Designing a minibinder for a TACK group lipoate--protein ligase

The target is a lipoate--protein ligase from the TACK group, possibly a single domain of it.

Target sequence: MGRCLIRREKEVDVIVEVDSGVIKRVLIGGDFFAFPEGRIDELQFRLIGAHVEEVRRIAESVLRNCEIVGVEKSDIIEALEKASSDN

Starting binder sequence: SEEKEELMARAKDLIARAKAARSDDVSDLRADMSSLVADLYRVADERGDGELLYIGNMFEAEGANADDAELVKFVIKKWAGRILRKLKRMN

Co-folded model of the target and the binder:
């Protein structure tokens, strides 16, 4: 199980569990804001069952029209990539 | 609303305790999390608030799947934070 915390004005903190290159669990936390807030939940759901090499592609797609405040979208993506490789 | 403020205070308390906890014994955190979730369900029903119901369901589900102390603390910080943001928007 891998974890990555990135701090900017706010923070994003992720946990990723990977088994044989496949994401089994993903938790995206932190005190940043997302509009709509449920888009982060959608991202978590979309990542379950995906291969780790798909993380960037999926996150970019899900977050395309989502406003993120306190961190950058690239911070969320980087945290997910680092946490998924730290398994 | 006194109930809203009481729930916010409990969520803030859980976050602070999850951040400060050094022990692997999270039984009190779990108990207080479950109590907060039960009260969220009651408030969600009273107000007809589907978003609050959803938050309670997710908190309960992720809490149930948190099988070690670090995951319990993570889930509490995550969902109690979501509760605070939701409660600030109410009224």
């Amino acid at each position: 199980m891998g974890r990555c915390l990135i701090r900017r004005e706010k923070e994003v903190d992720v946990i990723v569990e990977v088994d044989s290159g496949v994401i089994k669990r993903v938790l995206i936390g932190g005190d940043f804001f997302a509009f709509p807030e449920g888009r982060i939940d959608e991202l978590q759901f979309r990542l379950i069952g995906a291969h780790v090499e798909e993380v960037r592609r999926i996150a970019e797609s899900v977050l395309r029209n989502c406003e993120i405040v306190g961190v950058e979208k690239s911070d969320i993506i980087e945290a997910l990539e680092k946490a998924s490789s730290d398994n | 609303s006194e109930e809203k403020e009481e729930l916010m205070a409990r969520a803030k308390d859980l976050i602070a305790r999850a951040k400060a906890a050094r022990s692997d014994d999270v039984s009190d955190l779990r108990a207080d999390m479950s109590s907060l979730v039960a009260d969220l369900y009651r408030v969600a029903d009273e107000r007809g608030d589907g978003e609050l119901l959803y938050i309670g369901n997710m908190f309960e589900a992720e809490g149930a799947n948190a099988d070690d102390a670090e995951l319990v603390k993570f889930v509490i910080k995550k969902w109690a934070g979501r509760i605070l943001r939701k409660l600030k928007r109410m009224n």

Every structure and effect on binding here is a computed prediction, presumably a reasonable guess but never a measurement.

1. The K78F mutant should bind the target far less avidly than the starting design, our first template. In binder helix 4, K78 lies against target I28 and G29 and hydrogen-bonds to Q44. Phenylalanine adds contact with L27 but cannot make that bond, and binder Y54 loses its hold on target D41. A rigid ring may fit poorly where a flexible lysine lay, and the template keeps K78.

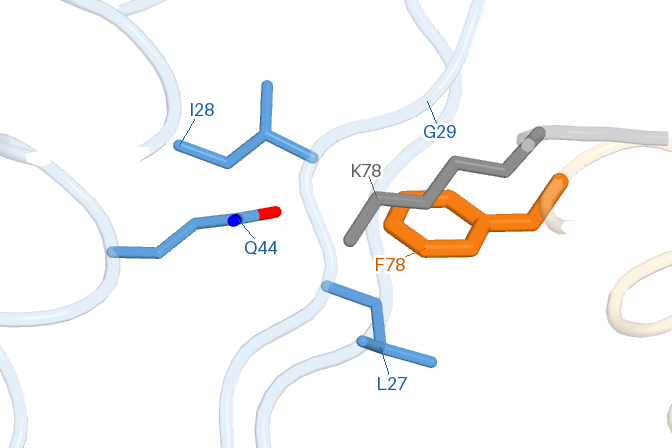
K78F beside target L27, I28, G29 and Q44, with the old side chain gray, the new one orange and target residues blue. Only one of the repeated predictions is pictured each time, with dashes for its possible hydrogen bonds; the text goes by what most predictions agree on, which may be fewer bonds.

2. Next to the template, the L71I variant is predicted to bind better. This helix 4 position keeps its contacts with target M1 and I15 and now reaches L27, while binder D67 gains a salt bridge to target R25 and binder E62 a hydrogen bond to Q44. Isoleucine branches closer to the backbone than leucine, which may suit this hydrophobic patch. This design becomes the template.

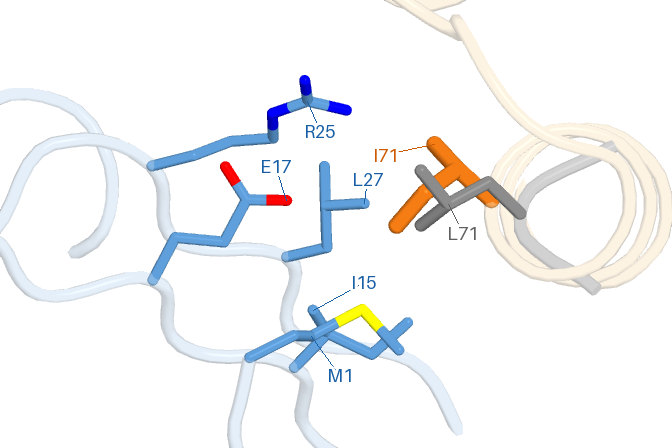
L71I with target M1, I15, E17, R25 and L27.

3. R82H appears highly detrimental to predicted binding. From helix 4, R82 rests against target E37 and forms salt bridges with both E37 and D41, whereas the histidine variant cannot be placed reliably on the target. Histidine is shorter and mostly uncharged, so it probably cannot span this acidic pair. R82 stays.

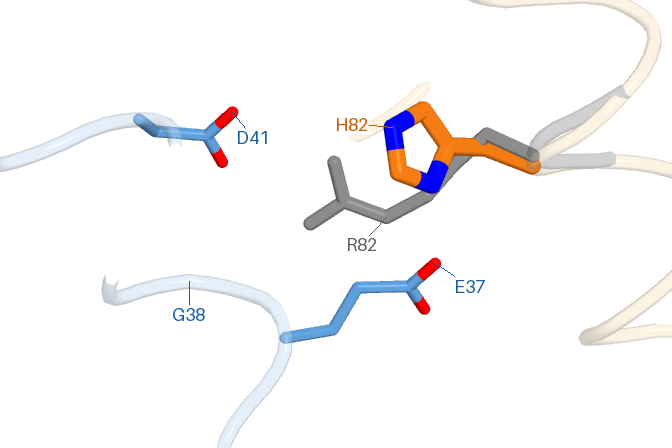
R82H laid onto the template's pose, near target E37, G38 and D41.

4. The computed binding verdict for K77S is steady. Serine gives up the salt bridge between this helix 4 lysine and target E11 and makes no lasting contact in its place. That ion pair evidently adds little, as is common for exposed salt bridges. The template is unchanged.

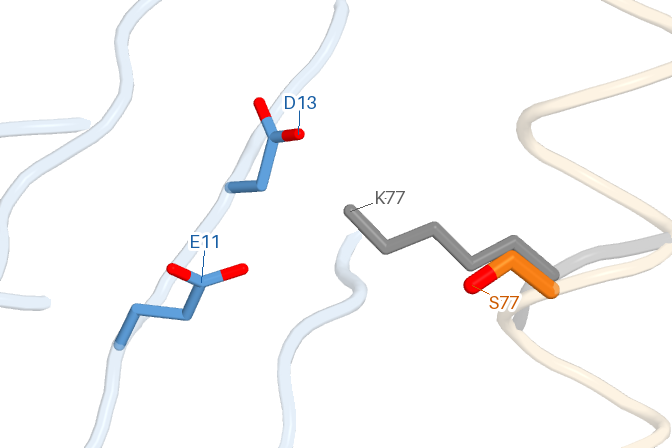
K77S with target E11 and D13.

5. Together, E70Q, F74Y and R85K in binder helix 4 are predicted to disfavor binding strongly, leaving no dependable pose. In the template, E70 pairs with target R3, and R85 touches F33 and pairs with E37. F74 covers a broad stretch of target strands: R3, D13, V14, I15, L27, I28 and G29. A hydroxyl could be costly to bury there, but this design cannot separate the mutations, and none is kept.

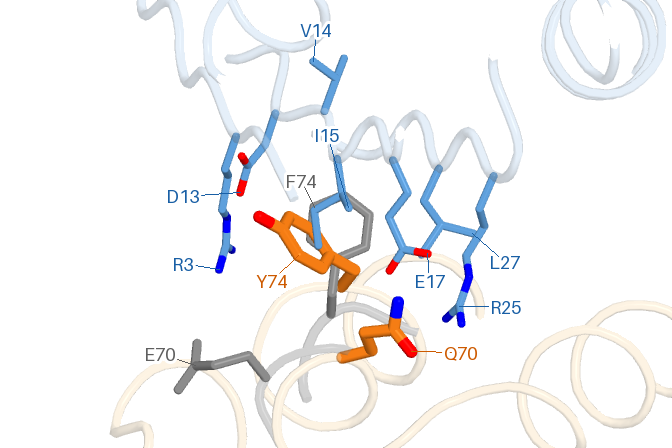
F74Y and E70Q laid onto the template's pose, with target R3, D13, V14, I15, E17, R25 and L27.

6. For E62K, N65G and F74L, the takeaway is that predicted binding deteriorates sharply, with no trustworthy placement. In the template's helix 3, E62 touches target L27 and hydrogen-bonds to Q44, and N65 makes a backbone hydrogen bond with R25. The mutations reverse a charge, introduce a glycine that may loosen the helix, and shrink the side chain covering the strands. Any of these could be responsible, and all are dropped.

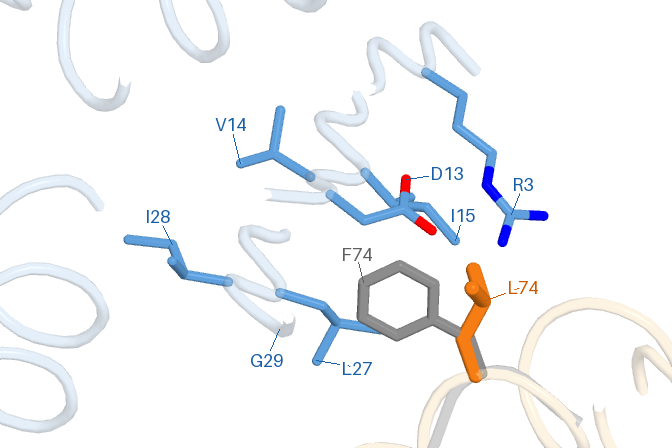
F74L laid onto the template's pose, with target R3, D13, V14, I15, L27, I28 and G29.

7. The M8I, A21D and K78Y mutant should bind much less avidly than the template and is set aside. Binder positions 8 (helix 1) and 21 (a loop) have no regular target contact before or after. Y78 keeps the hydrogen bond to target Q44 and adds L27, yet the binder shifts and its Y54 again loses D41. The resemblance to K78F suggests that ring bulk matters beyond the hydrogen bond, although the other mutations may contribute.

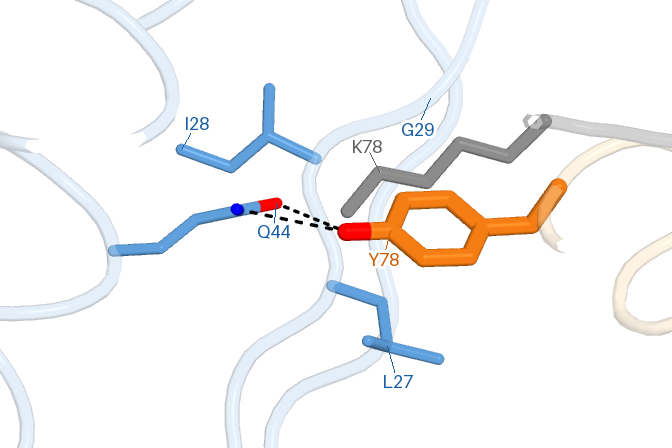
K78Y with target L27, I28, G29 and Q44.

8. Next to the template, the I71A variant is expected to bind far worse, and its position on the target becomes uncertain. Alanine's methyl group is probably too small to fill the space isoleucine occupies against target M1, I15 and L27. I71 stays.

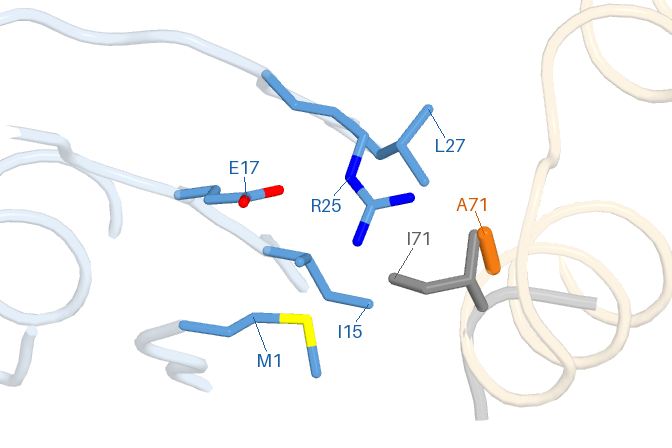
I71A with target M1, I15, E17, R25 and L27.

9. The combination of D25E, D68S and G81Y appears beneficial to predicted binding. Binder positions 25 (helix 2) and 68 (a loop) make no sustained target contact in either form. In helix 4, tyrosine reaches target G30 and D31, which glycine did not, and replacing glycine may also steady the helix. Elsewhere, binder E70 gains contact with target M1, while I71 loses L27 and E62 its bond to Q44. Y81 is a plausible source of the gain but is not tested alone, and all three mutations enter the template.

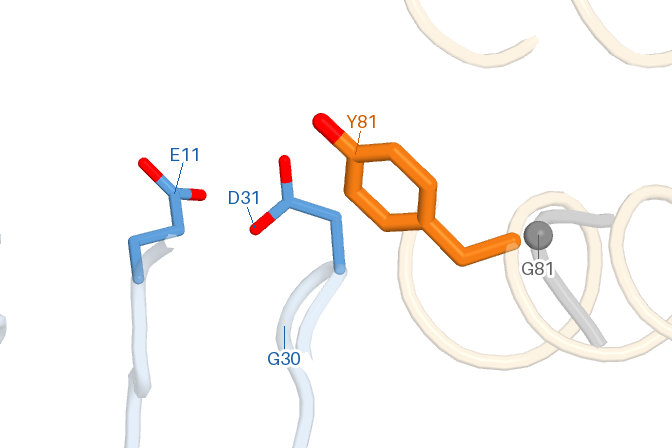
G81Y with target E11, G30 and D31.

10. For I71K, the computed binding verdict is much worse. In the current template, I71 sits against target M1 and R25. Lysine holds neither, and binder D67 loses its salt bridge to R25. A positive charge is probably unwelcome beside a methionine and an arginine, so I71 remains.

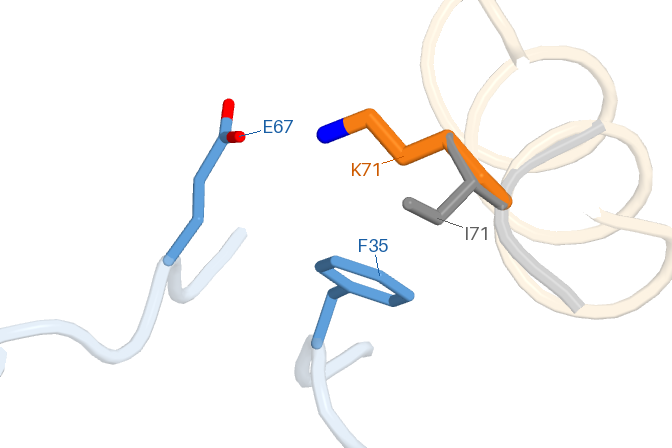
I71K, with the old binder laid onto the new pose and target F35 and E67 drawn.

11. I71V is predicted to have a roughly neutral influence on binding. Valine preserves the contacts with target M1 and R25. It shares isoleucine's branching near the backbone, which suggests that shape and hydrophobicity count for more here than one extra carbon. The template keeps isoleucine.

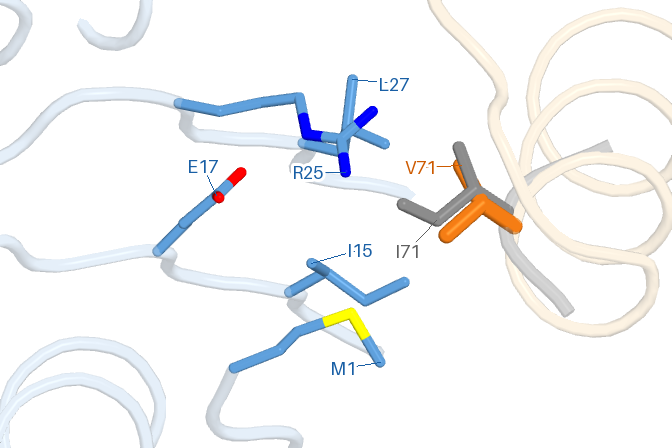
I71V with target M1, I15, E17, R25 and L27.

12. The takeaway for Y81E is that modelled binding holds about steady. Glutamate still touches target G30 and D31 and adds a hydrogen bond to the G30 backbone, but it brings a negative charge near E11, and binder K77 loses its salt bridge to D13. These effects may cancel, and an aromatic ring seems unnecessary here. Y81 stays in the template.

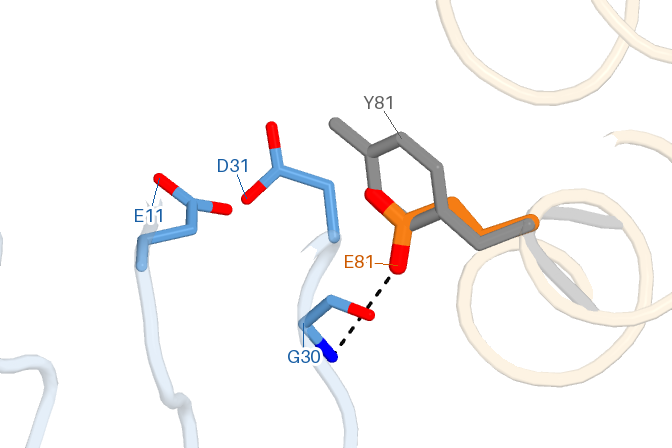
Y81E with target E11, G30 and D31.

13. The E70V mutant should bind about as well as the template. Valine retains contact with target M1 but loses the salt bridge to R3, while neighboring binder I71 trades M1 for L27. The salt bridge therefore looks dispensable, which makes E70Q a less likely culprit in design 5. The template is unchanged.

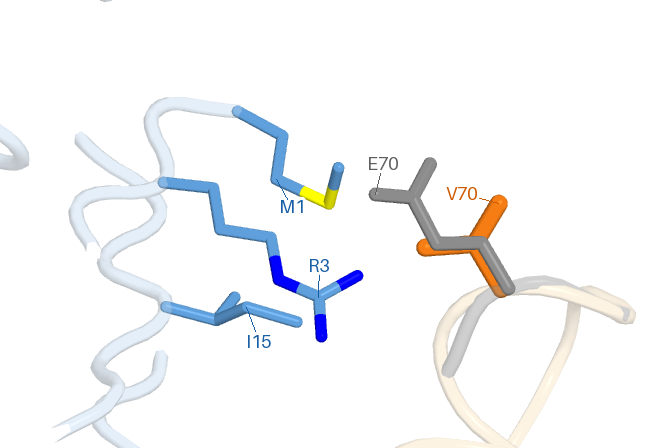
E70V with target M1, R3 and I15.

14. Next to the template, the M58S, Y81K and R85K variant is predicted to bind worse. Serine removes the faint contact of helix 3's M58 with target D41. K81 exchanges tyrosine's close fit for salt bridges to E11 and D31. K85 still touches F33, but its backbone hydrogen bond moves from target G30 to F32, and both it and binder R89 lose their salt bridges to E37. Weaker pairing with E37 may explain the decline, though no mutation is isolated. None is carried forward.

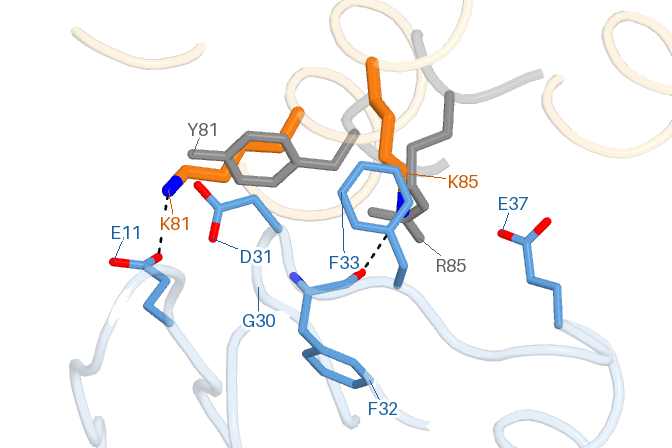
R85K and Y81K with target E11, G30, D31, F32, F33 and E37.

15. E62R, F74W and R85K together appear severely detrimental to predicted binding, yielding no reliable complex. They reverse the charge beside target L27, enlarge the ring lying on the target strands, and shorten the side chain that pairs with E37. Design 14 still docks with R85K, so suspicion falls more on E62R and F74W. The template stands.

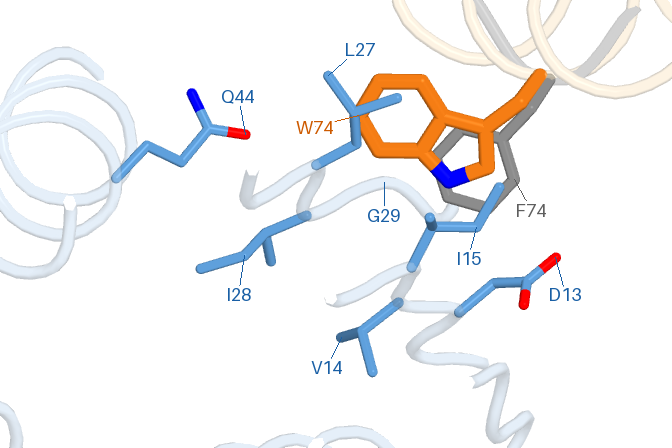
F74W laid onto the template's pose, with target D13, V14, I15, L27, I28, G29 and Q44.

16. The computed binding verdict for N65S is essentially unchanged. Serine in helix 3 preserves the backbone hydrogen bond with target R25, so that bond apparently does not require asparagine. The template keeps N65.

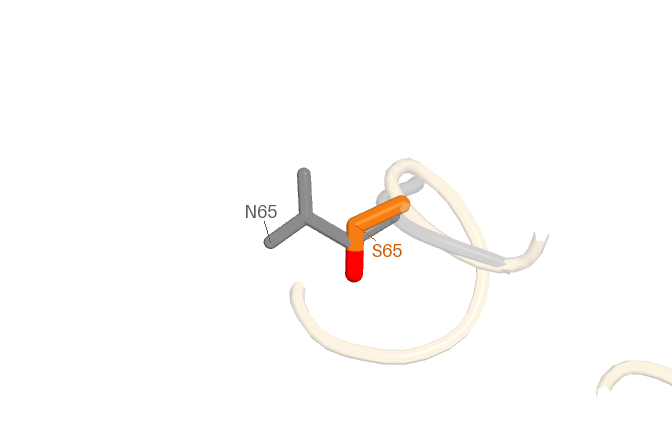
N65S, with no target residue close enough to be drawn.

The best overall is design 9, which carries L71I, D25E, D68S and G81Y. Its modelled interface is confident, and it is predicted to bind far better than the starting design.

Final binder sequence: SEEKEELMARAKDLIARAKAARSDEVSDLRADMSSLVADLYRVADERGDGELLYIGNMFEAEGANADSAEIVKFVIKKWAYRILRKLKRMN

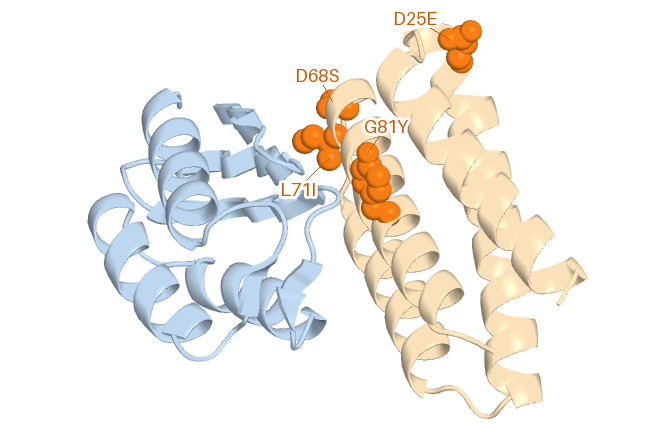
The final complex, with the target pale blue, the binder pale orange and side chains that differ from the start as orange spheres.

The predictions favor a binder whose helix 4 lays hydrophobic side chains on the target's strands and presents arginines to its acidic helix. Binder position 71 does best with isoleucine or valine near target M1 and R25, and poorly with alanine or lysine. Position 78 favors lysine over an aromatic ring, and position 82 favors arginine over histidine against target E37 and D41. Binder F74 and R85 are worth preserving, as is E62 in helix 3, although they were only changed alongside other residues. At position 81, either tyrosine or glutamate can cover target G30 and D31. Binder positions 65, 70 and 77 tolerate the single substitutions tried. Extra salt bridges or contacts do not guarantee better predicted binding, particularly when they displace those already at target E37 and D41.